The target is a globin domain-containing protein from Pseudomonas.

Target sequence: MTTTIPDNSPTNDAALLEETLEMVAERCEDLTPAVYRRFFTQCPPASGLFTIIDPDTPPMGCGQMLFEIISLLRDSAADKSYVPGYMQQIANEHLALQVNEQQLYTDFLNALNDTLAALMDDDWSPAHEQAWRRQITRLVSYLPQTDQ

Starting minibinder, the first baseline: MSRLSDVNFDRDSFLLRKILFAAADFVRNGESETLRDAVEEFAEDRDDLDDTEDLIIDFISENKESLEDPGFFDDDEIRSFLREILEEIERRRR

Co-folded model of the target and the binder:
């Protein structure tokens, strides 16, 4: 008796992530302020990790950080093999800066997801939600586990 | 207490680290596609591909000790494959 093994590969997520980013780029000139504003609202202590320059402008470096995180999510969805090691490198760098809680990474990635969902509005489907949540969970799984 | 904004976030550092970990996977598992894609992304905005090769090799040499089990890292194999990739990119630009 042979049981069909479900395909648990996230191979189709890459297309949904790319579609989301393409549509958001048409609707939003700069994703960075929207994501960080939501992140700091949802997790107020996180603002202490950044130098505040201007209340209406994201802190310096935030645009590049967002680009890196989005690139990692896209590459994870495409099964690029560099992603696990890279995520461990980020965690080591953040530990030296006392940014060592898995929940902080999760909170940022959830703020990103919710910002994209808001910008997609009626075009955000259950398939989009599943694809983004799956890749966020996968990316976080590469980080050192902390007890909750 | 350091702030996260004190970390130097720049595109070249991100792409070079991507190459480093892709190179490790190439050496360990023969995964060439991920390394090729990472090198092509880094080279996209660069005119001098000989200089680009040197930047990648210098970065790998300086950072390979951060890899888990770096003892099997073969610099000659990586340089040979990098040269192949960069020569392909150069041909496409003509």
């Amino acid at each position: 008796m042979t049981t069909t093994i479900p395909d648990n590969s996230p191979t189709n997520d890459a297309a949904l992530l790319e579609e989301t980013l393409e549509m958001v780029a048409e609707r939003c000139e700069d994703l960075t302020p929207a994501v960080y504003r939501r992140f700091f609202t949802q997790c107020p202590p996180a603002s202490g990790l950044f130098t505040i320059i201007d209340p209406d402008t994201p802190p310096m470096g935030c645009g590049q950080m967002l680009f890196e995180i989005i690139s990692l999510l896209r590459d994870s969805a495409a099964d690029k093999s560099y992603v696990p090691g890279y995520m461990q490198q980020i965690a080591n760098e953040h530990l030296a800066l006392q940014v060592n809680e898995q929940q902080l990474y999760t909170d940022f990635l959830n703020a990103l997801n919710d910002t994209l969902a808001a910008l997609m509005d009626d075009d955000w489907s259950p398939a989009h939600e599943q694809a983004w949540r799956r890749q966020i969970t996968r990316l976080v799984s590469y980080l050192p586990q902390t007890d909750q | 207490m350091s702030r996260l904004s004190d970390v130097n976030f720049d595109r070249d550092s991100f792409l070079l680290r991507k190459i480093l970990f892709a190179a490790a996977d190439f050496v360990r598992n023969g995964e060439s596609e991920t390394l090729r894609d990472a090198v092509e992304e880094f080279a996209e905005d660069r005119d001098d591909l000989d200089d680009t090769e040197d930047l990648i090799i210098d970065f790998i040499s300086e950072n390979k000790e951060s890899l888990e089990d770096p003892g099997f890292f073969d610099d000659d194999e990586i340089r040979s494959f990098l040269r192949e990739i960069l020569e392909e990119i150069e041909r496409r630009r003509r």

Every structure and every judgement of binding here is a computed prediction, not a measurement.

## Design 1: E31D+T34N

The binder's loop residue Glu31 grazes target Ser81, and Thr34 in helix 2 rests on target Tyr82. How does E31D+T34N affect recognition of the target?

Predicted recognition suffers. Asp31 still only brushes Ser81, while Asn34 lies against target Lys80 instead of Tyr82. Binder Leu4 also loses target His94. Leaving the aromatic ring may be costly, but the replacements cannot be judged separately here.

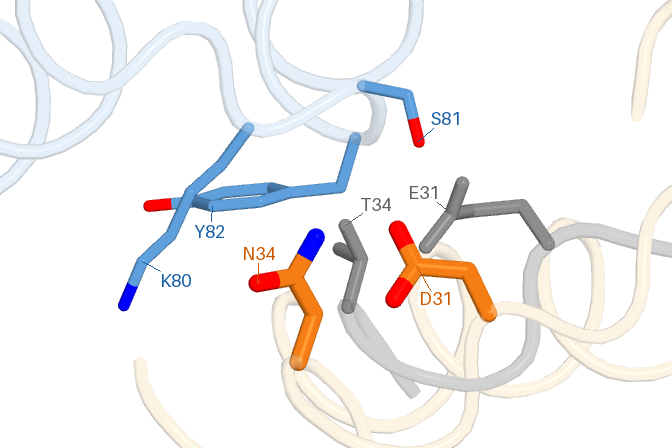
E31D+T34N beside target Lys80, Ser81 and Tyr82, with old side chains gray, new ones orange and target residues blue. These views use one predicted model apiece and draw its polar contacts as dashes; a bond that most other predictions lack is treated as absent in the text.

## Design 2: F14A+K18Q

In binder helix 1, Phe14 nestles among target Phe67, Glu68, Ser71, Leu72 and Tyr86. Binder Lys18 forms a salt bridge with target Asp75 and leans on Tyr82. Does F14A+K18Q help, hurt or do neither?

It hurts predicted binding badly, and the binder can no longer be placed reliably. Alanine removes a broad hydrophobic surface and glutamine removes a charge, so either could be responsible.

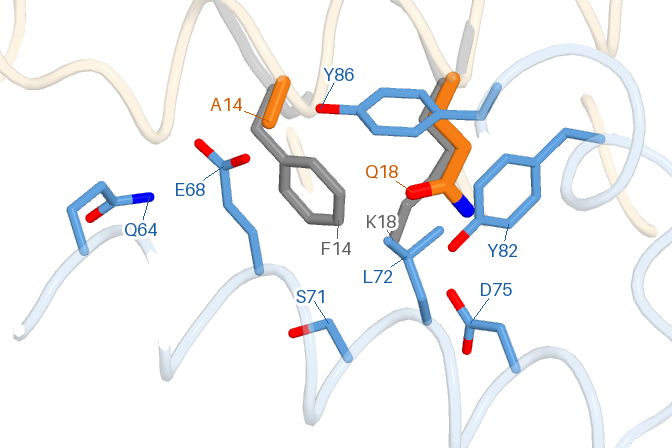
F14A+K18Q laid onto the baseline pose, near target residues including Leu72, Asp75, Tyr82 and Tyr86.

## Design 3: A22Y+D25S

Further along binder helix 1, Ala22 just reaches target Tyr82, and Asp25 hydrogen-bonds to target Ser81. How does predicted affinity change with A22Y+D25S?

It falls, and the binding geometry becomes uncertain. A bulky tyrosine may not fit where alanine sits, although the serine could also contribute.

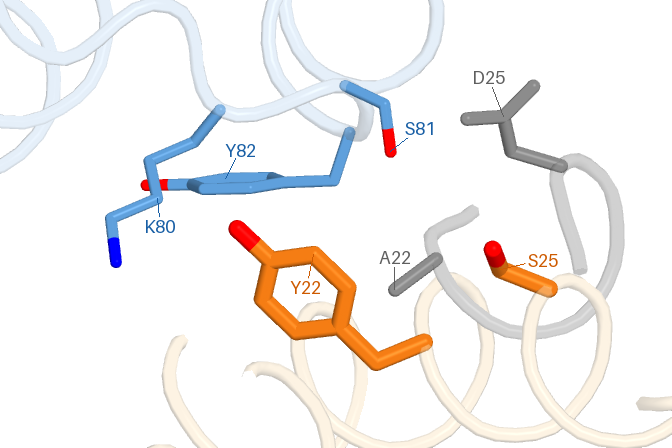
A22Y+D25S next to target Lys80, Ser81 and Tyr82.

## Design 4: K18M

Binder Lys18 pairs with target Asp75 and lies along Tyr82. Is binding increased, decreased or unchanged by K18M?

Predicted binding is sharply decreased, and no dependable arrangement emerges. Methionine keeps a long, flexible chain but has no charge, which suggests that the salt bridge to Asp75 is an anchor.

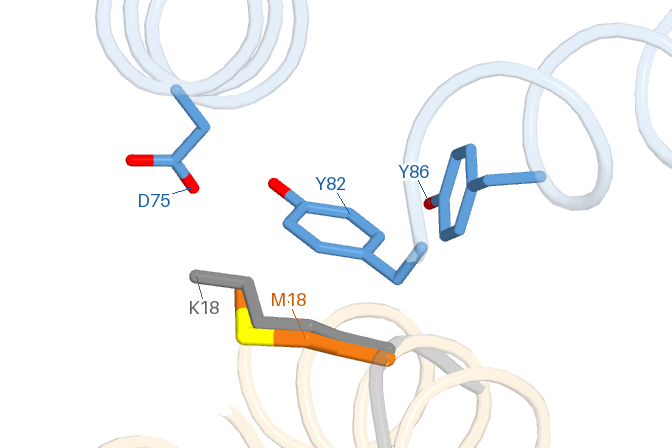
K18M with target Asp75, Tyr82 and Tyr86.

## Design 5: S13R+S66L

Binder Ser13 in helix 1 has no consistent partner, and Ser66 in helix 3 skims target Gln89. What is the verdict on S13R+S66L?

Favourable: predicted binding improves, and both replacements enter the baseline. Arg13 forms a salt bridge with target Glu93, and Leu66 settles against Gln89. Longer side chains seem to span gaps that serine cannot, though either might supply the gain.

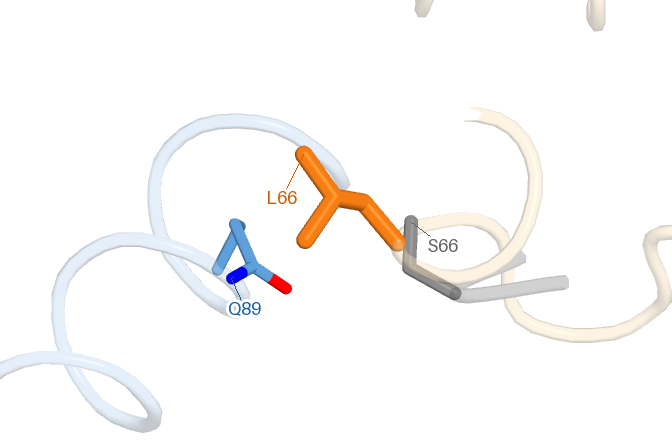
S66L beside target Gln89.

## Design 6: R17T

Binder Arg17 in helix 1 rests on target Tyr86 and pairs with Glu93. Does R17T make a better binder?

No, it is predicted to make a worse one. Thr17 keeps the Tyr86 contact, but is short and neutral and loses the salt bridge. That loss probably outweighs a new contact between binder Met1 and target Leu49.

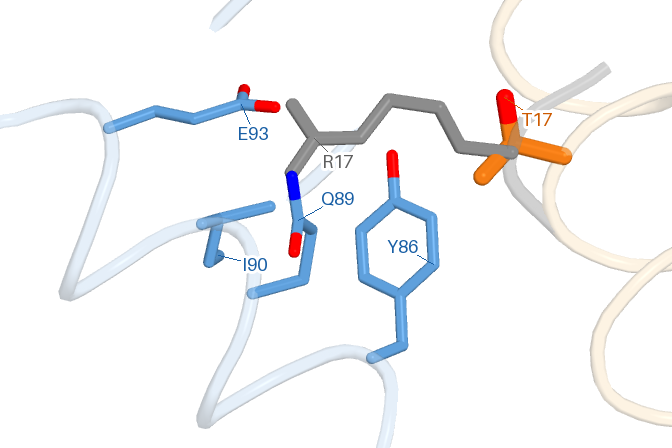
R17T among target Tyr86, Gln89, Ile90 and Glu93.

## Design 7: F21K+A22E

Binder Phe21 in helix 1 covers target Tyr82, Gly85, Tyr86 and Gln89, while its neighbour Ala22 hardly reaches Tyr82. What does F21K+A22E do to recognition?

Modelled recognition suffers greatly, leaving the binder's position unresolved. The likely cost is trading an aromatic ring for charges that are hard to bury against tyrosines, but neither replacement is tested alone.

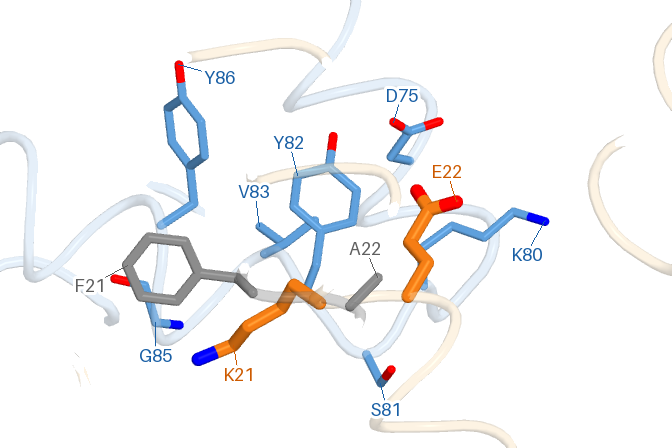
F21K+A22E overlaid on the baseline pose, near target residues including Tyr82, Gly85 and Tyr86.

## Design 8: T34N

In the current baseline, binder Thr34 sits against target Lys80. Is T34N helpful, harmful or neutral?

It harms predicted binding. Asn34 also sits against Lys80, so the contacts do not explain the drop. Threonine's compact, branched shape may simply fit better.

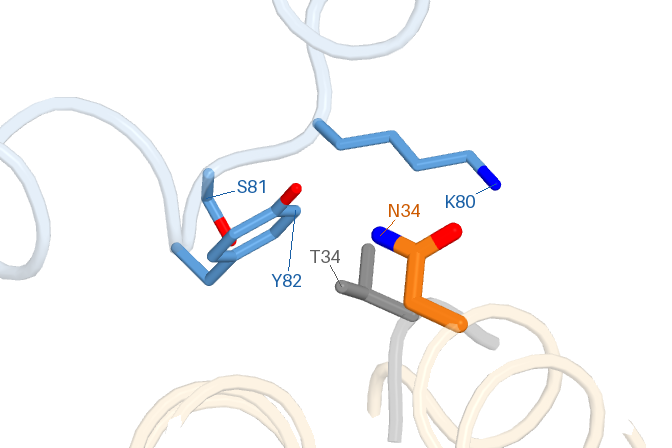
T34N facing target Lys80, Ser81 and Tyr82.

## Design 9: F9T+T34H

Binder Phe9 in helix 1 lies on target Gln64 and Met65, and binder Thr34 meets target Lys80. What happens to predicted affinity with F9T+T34H?

It falls. Thr9 makes no lasting contact, His34 stays against Lys80, and the binder shifts. Losing the phenyl ring, adding bulk at position 34, or both could account for this.

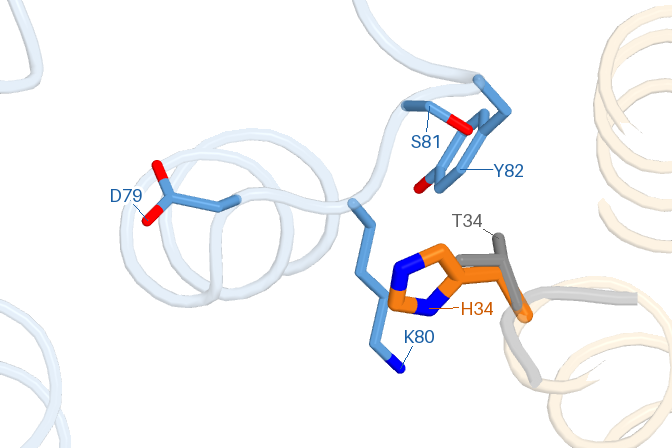
T34H with target Asp79, Lys80, Ser81 and Tyr82.

## Design 10: T34M

Binder Thr34 still rests on target Lys80. Does T34M increase binding, decrease it or leave it unchanged?

Computed binding is greatly decreased, even though Met34 touches target Ser81 and Tyr82 as well as Lys80. Touching more of the target need not mean fitting it better, and this spot may have room only for a small side chain.

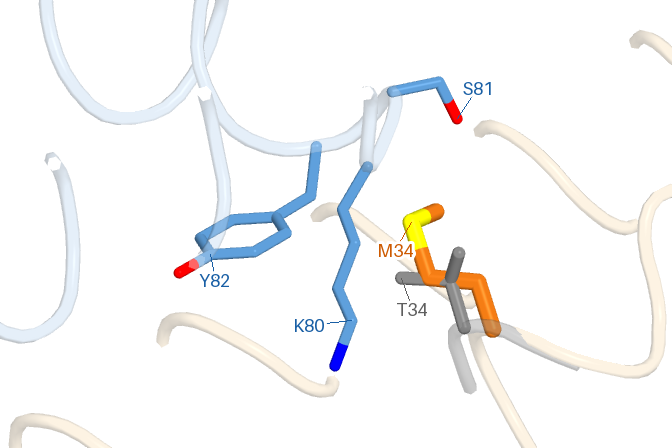
T34M against target Lys80, Ser81 and Tyr82.

## Design 11: D25A

Binder Asp25 presses against Ser81 in a target loop and hydrogen-bonds to it. What is the verdict on D25A?

Favourable: predicted binding strengthens, and Ala25 joins the baseline. It still touches Ser81, while binder Glu31 gains a hydrogen bond to that serine and binder Thr34 closes in and bonds to its backbone. Binder Phe14 loses target Leu72. Removing a carboxylate, which is costly to strip of water, may let these neighbours settle around the loop.

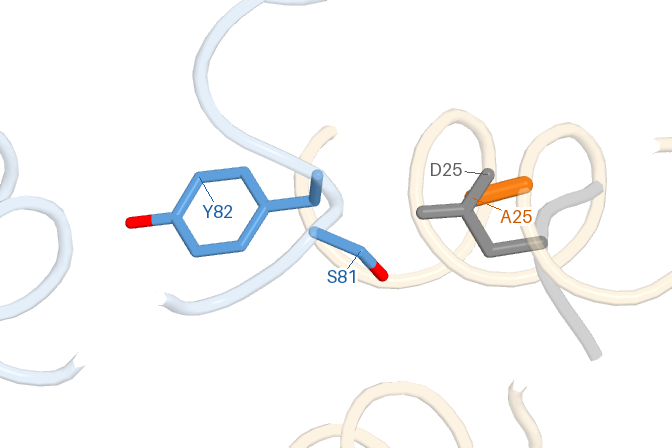
D25A beside target Ser81 and Tyr82.

## Design 12: T34N

Binder Thr34 now touches target Lys80, Ser81 and Tyr82, hydrogen-bonding to the serine's backbone and side chain. Does T34N make a better binder in this setting?

No, it is predicted to make a far worse one. Asn34 keeps the hydrogen bonds but packs only against Lys80. Binder Glu31 and Leu66 lose target Ser81 and Gln89, respectively. Binder Phe72 and Phe73 reach target Asn92 and Gln89, but the binder's Asp75 approaches the like-charged target Glu93. A poor local fit appears to disturb distant contacts.

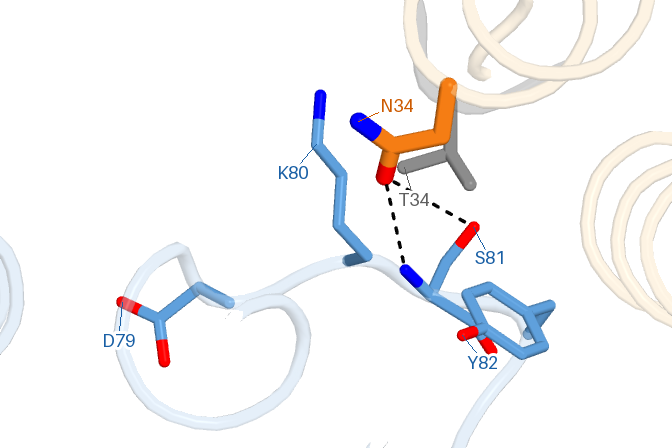
T34N near target Asp79, Lys80, Ser81 and Tyr82.

## Design 13: R17K+T34N

Binder Arg17 engages target Tyr86 and Glu93, while binder Thr34 holds target Lys80, Ser81 and Tyr82. How does recognition respond to R17K+T34N?

Predicted recognition suffers. The binder moves, and Asn34 only grazes those residues. Lys17 keeps Tyr86 but exchanges the Glu93 salt bridge for a hydrogen bond to target Gln89. Asparagine is the likelier cause, since alone it does even more harm.

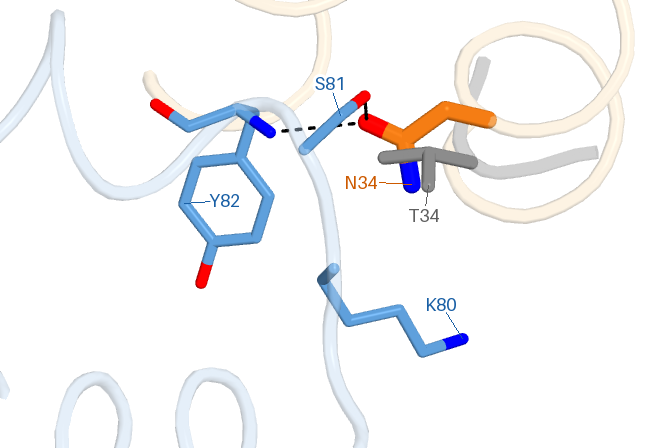
T34N alongside target Lys80, Ser81 and Tyr82.

## Design 14: D10L

Binder Asp10 in helix 1 makes only glancing contact with target Gln64. Does D10L help, hurt or make no difference?

It is about neutral for predicted binding, so the baseline keeps Asp10. Leu10 lies more fully against Gln64 and the binder shifts, but a hydrophobic contact with this polar residue apparently adds little.

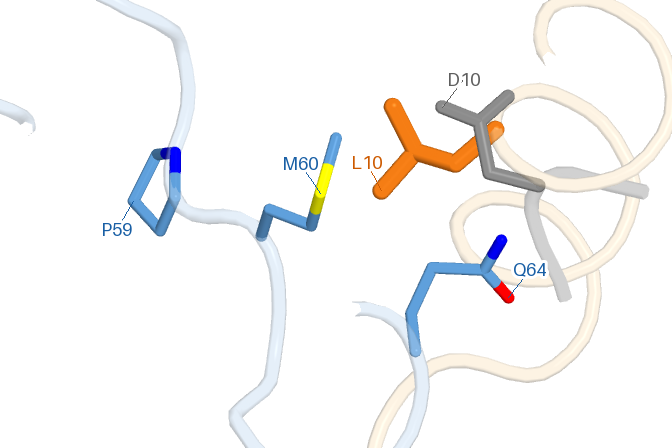
D10L with target Pro59, Met60 and Gln64.

## Design 15: R17K+E31D

Binder Arg17 leans on target Tyr86 and pairs with Glu93, and binder Glu31 hydrogen-bonds to target Ser81. How does predicted affinity respond to R17K+E31D?

It rises, and both replacements enter the baseline. Lys17 keeps Tyr86 and the salt bridge while adding a hydrogen bond to target Gln89. Asp31 both bonds to Ser81 and sits snugly against it. Binder Arg11 gains target Phe67, while binder Thr34 now holds Ser81 only by its backbone. Smaller side chains with the same charges may fit more neatly, but the credit cannot be divided.

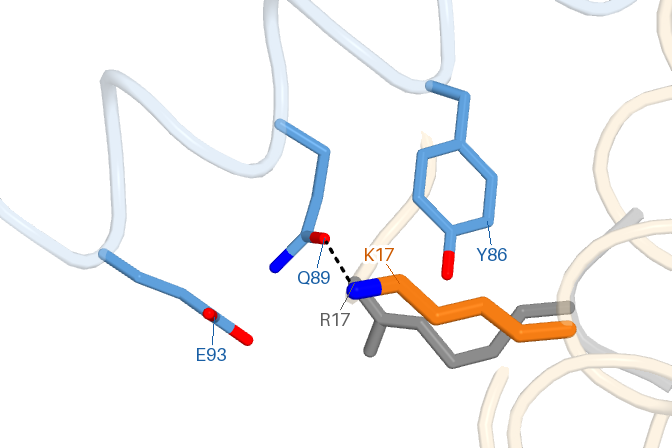
R17K among target Tyr86, Gln89 and Glu93.

## Design 16: D10L+F59Y

Binder Asp10 now rests on target Gln64, while binder Phe59 in helix 3 has no regular target partner. Is binding increased, decreased or unchanged by D10L+F59Y?

Predicted binding is essentially unchanged, and neither replacement is kept. The binder shifts, but Leu10 still meets Gln64 and Tyr59 finds no stable partner, which probably explains the lack of effect.

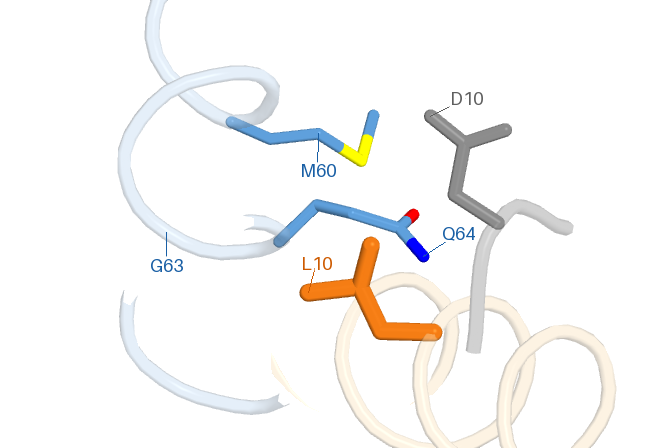
D10L near target Met60, Gly63 and Gln64.

## What the predictions favour

Design 15 is the best overall. It carries S13R+R17K+D25A+E31D+S66L and is predicted to bind far better than the start, with a confidently modelled interface.

Final sequence: MSRLSDVNFDRDRFLLKKILFAAAAFVRNGDSETLRDAVEEFAEDRDDLDDTEDLIIDFISENKELLEDPGFFDDDEIRSFLREILEEIERRRR

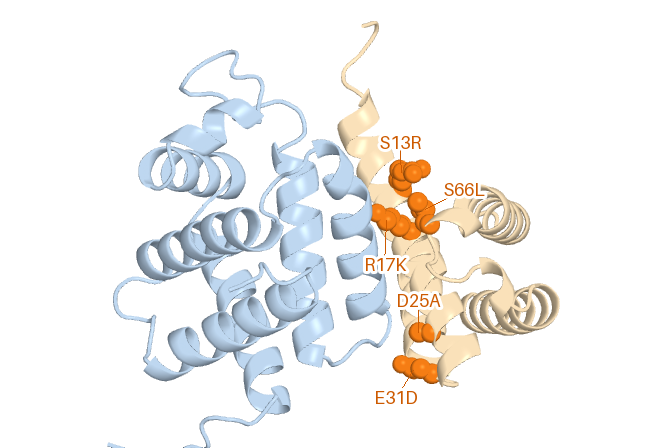
The final complex, with the target pale blue, the binder pale orange and side chains that differ from the start as orange spheres.

The predictions favour a binder helix that combines aromatic rings with positive charges. Binder Phe14 and Phe21 cover the target's helical surface around Phe67, Tyr82 and Tyr86, while binder Lys18 and Lys17 pair with target Asp75 and Glu93. Leucine at binder position 66 meets target Gln89. It helps when introduced with Arg13, whose salt bridge is not among the final contacts.

Near the target's Lys80 and Ser81 loop, compact binder side chains are favoured: alanine at 25, aspartate at 31 and threonine at 34, with Asp37 offering a negative charge to Lys80. Binder position 10 tolerates either aspartate or leucine.

The predictions argue against removing the positive charge at binder position 17 or 18, and against asparagine or methionine at 34. On the weaker evidence of paired replacements, they also discourage histidine at 34, tyrosine or glutamate at 22, and losing the phenylalanines at 9, 14 or 21.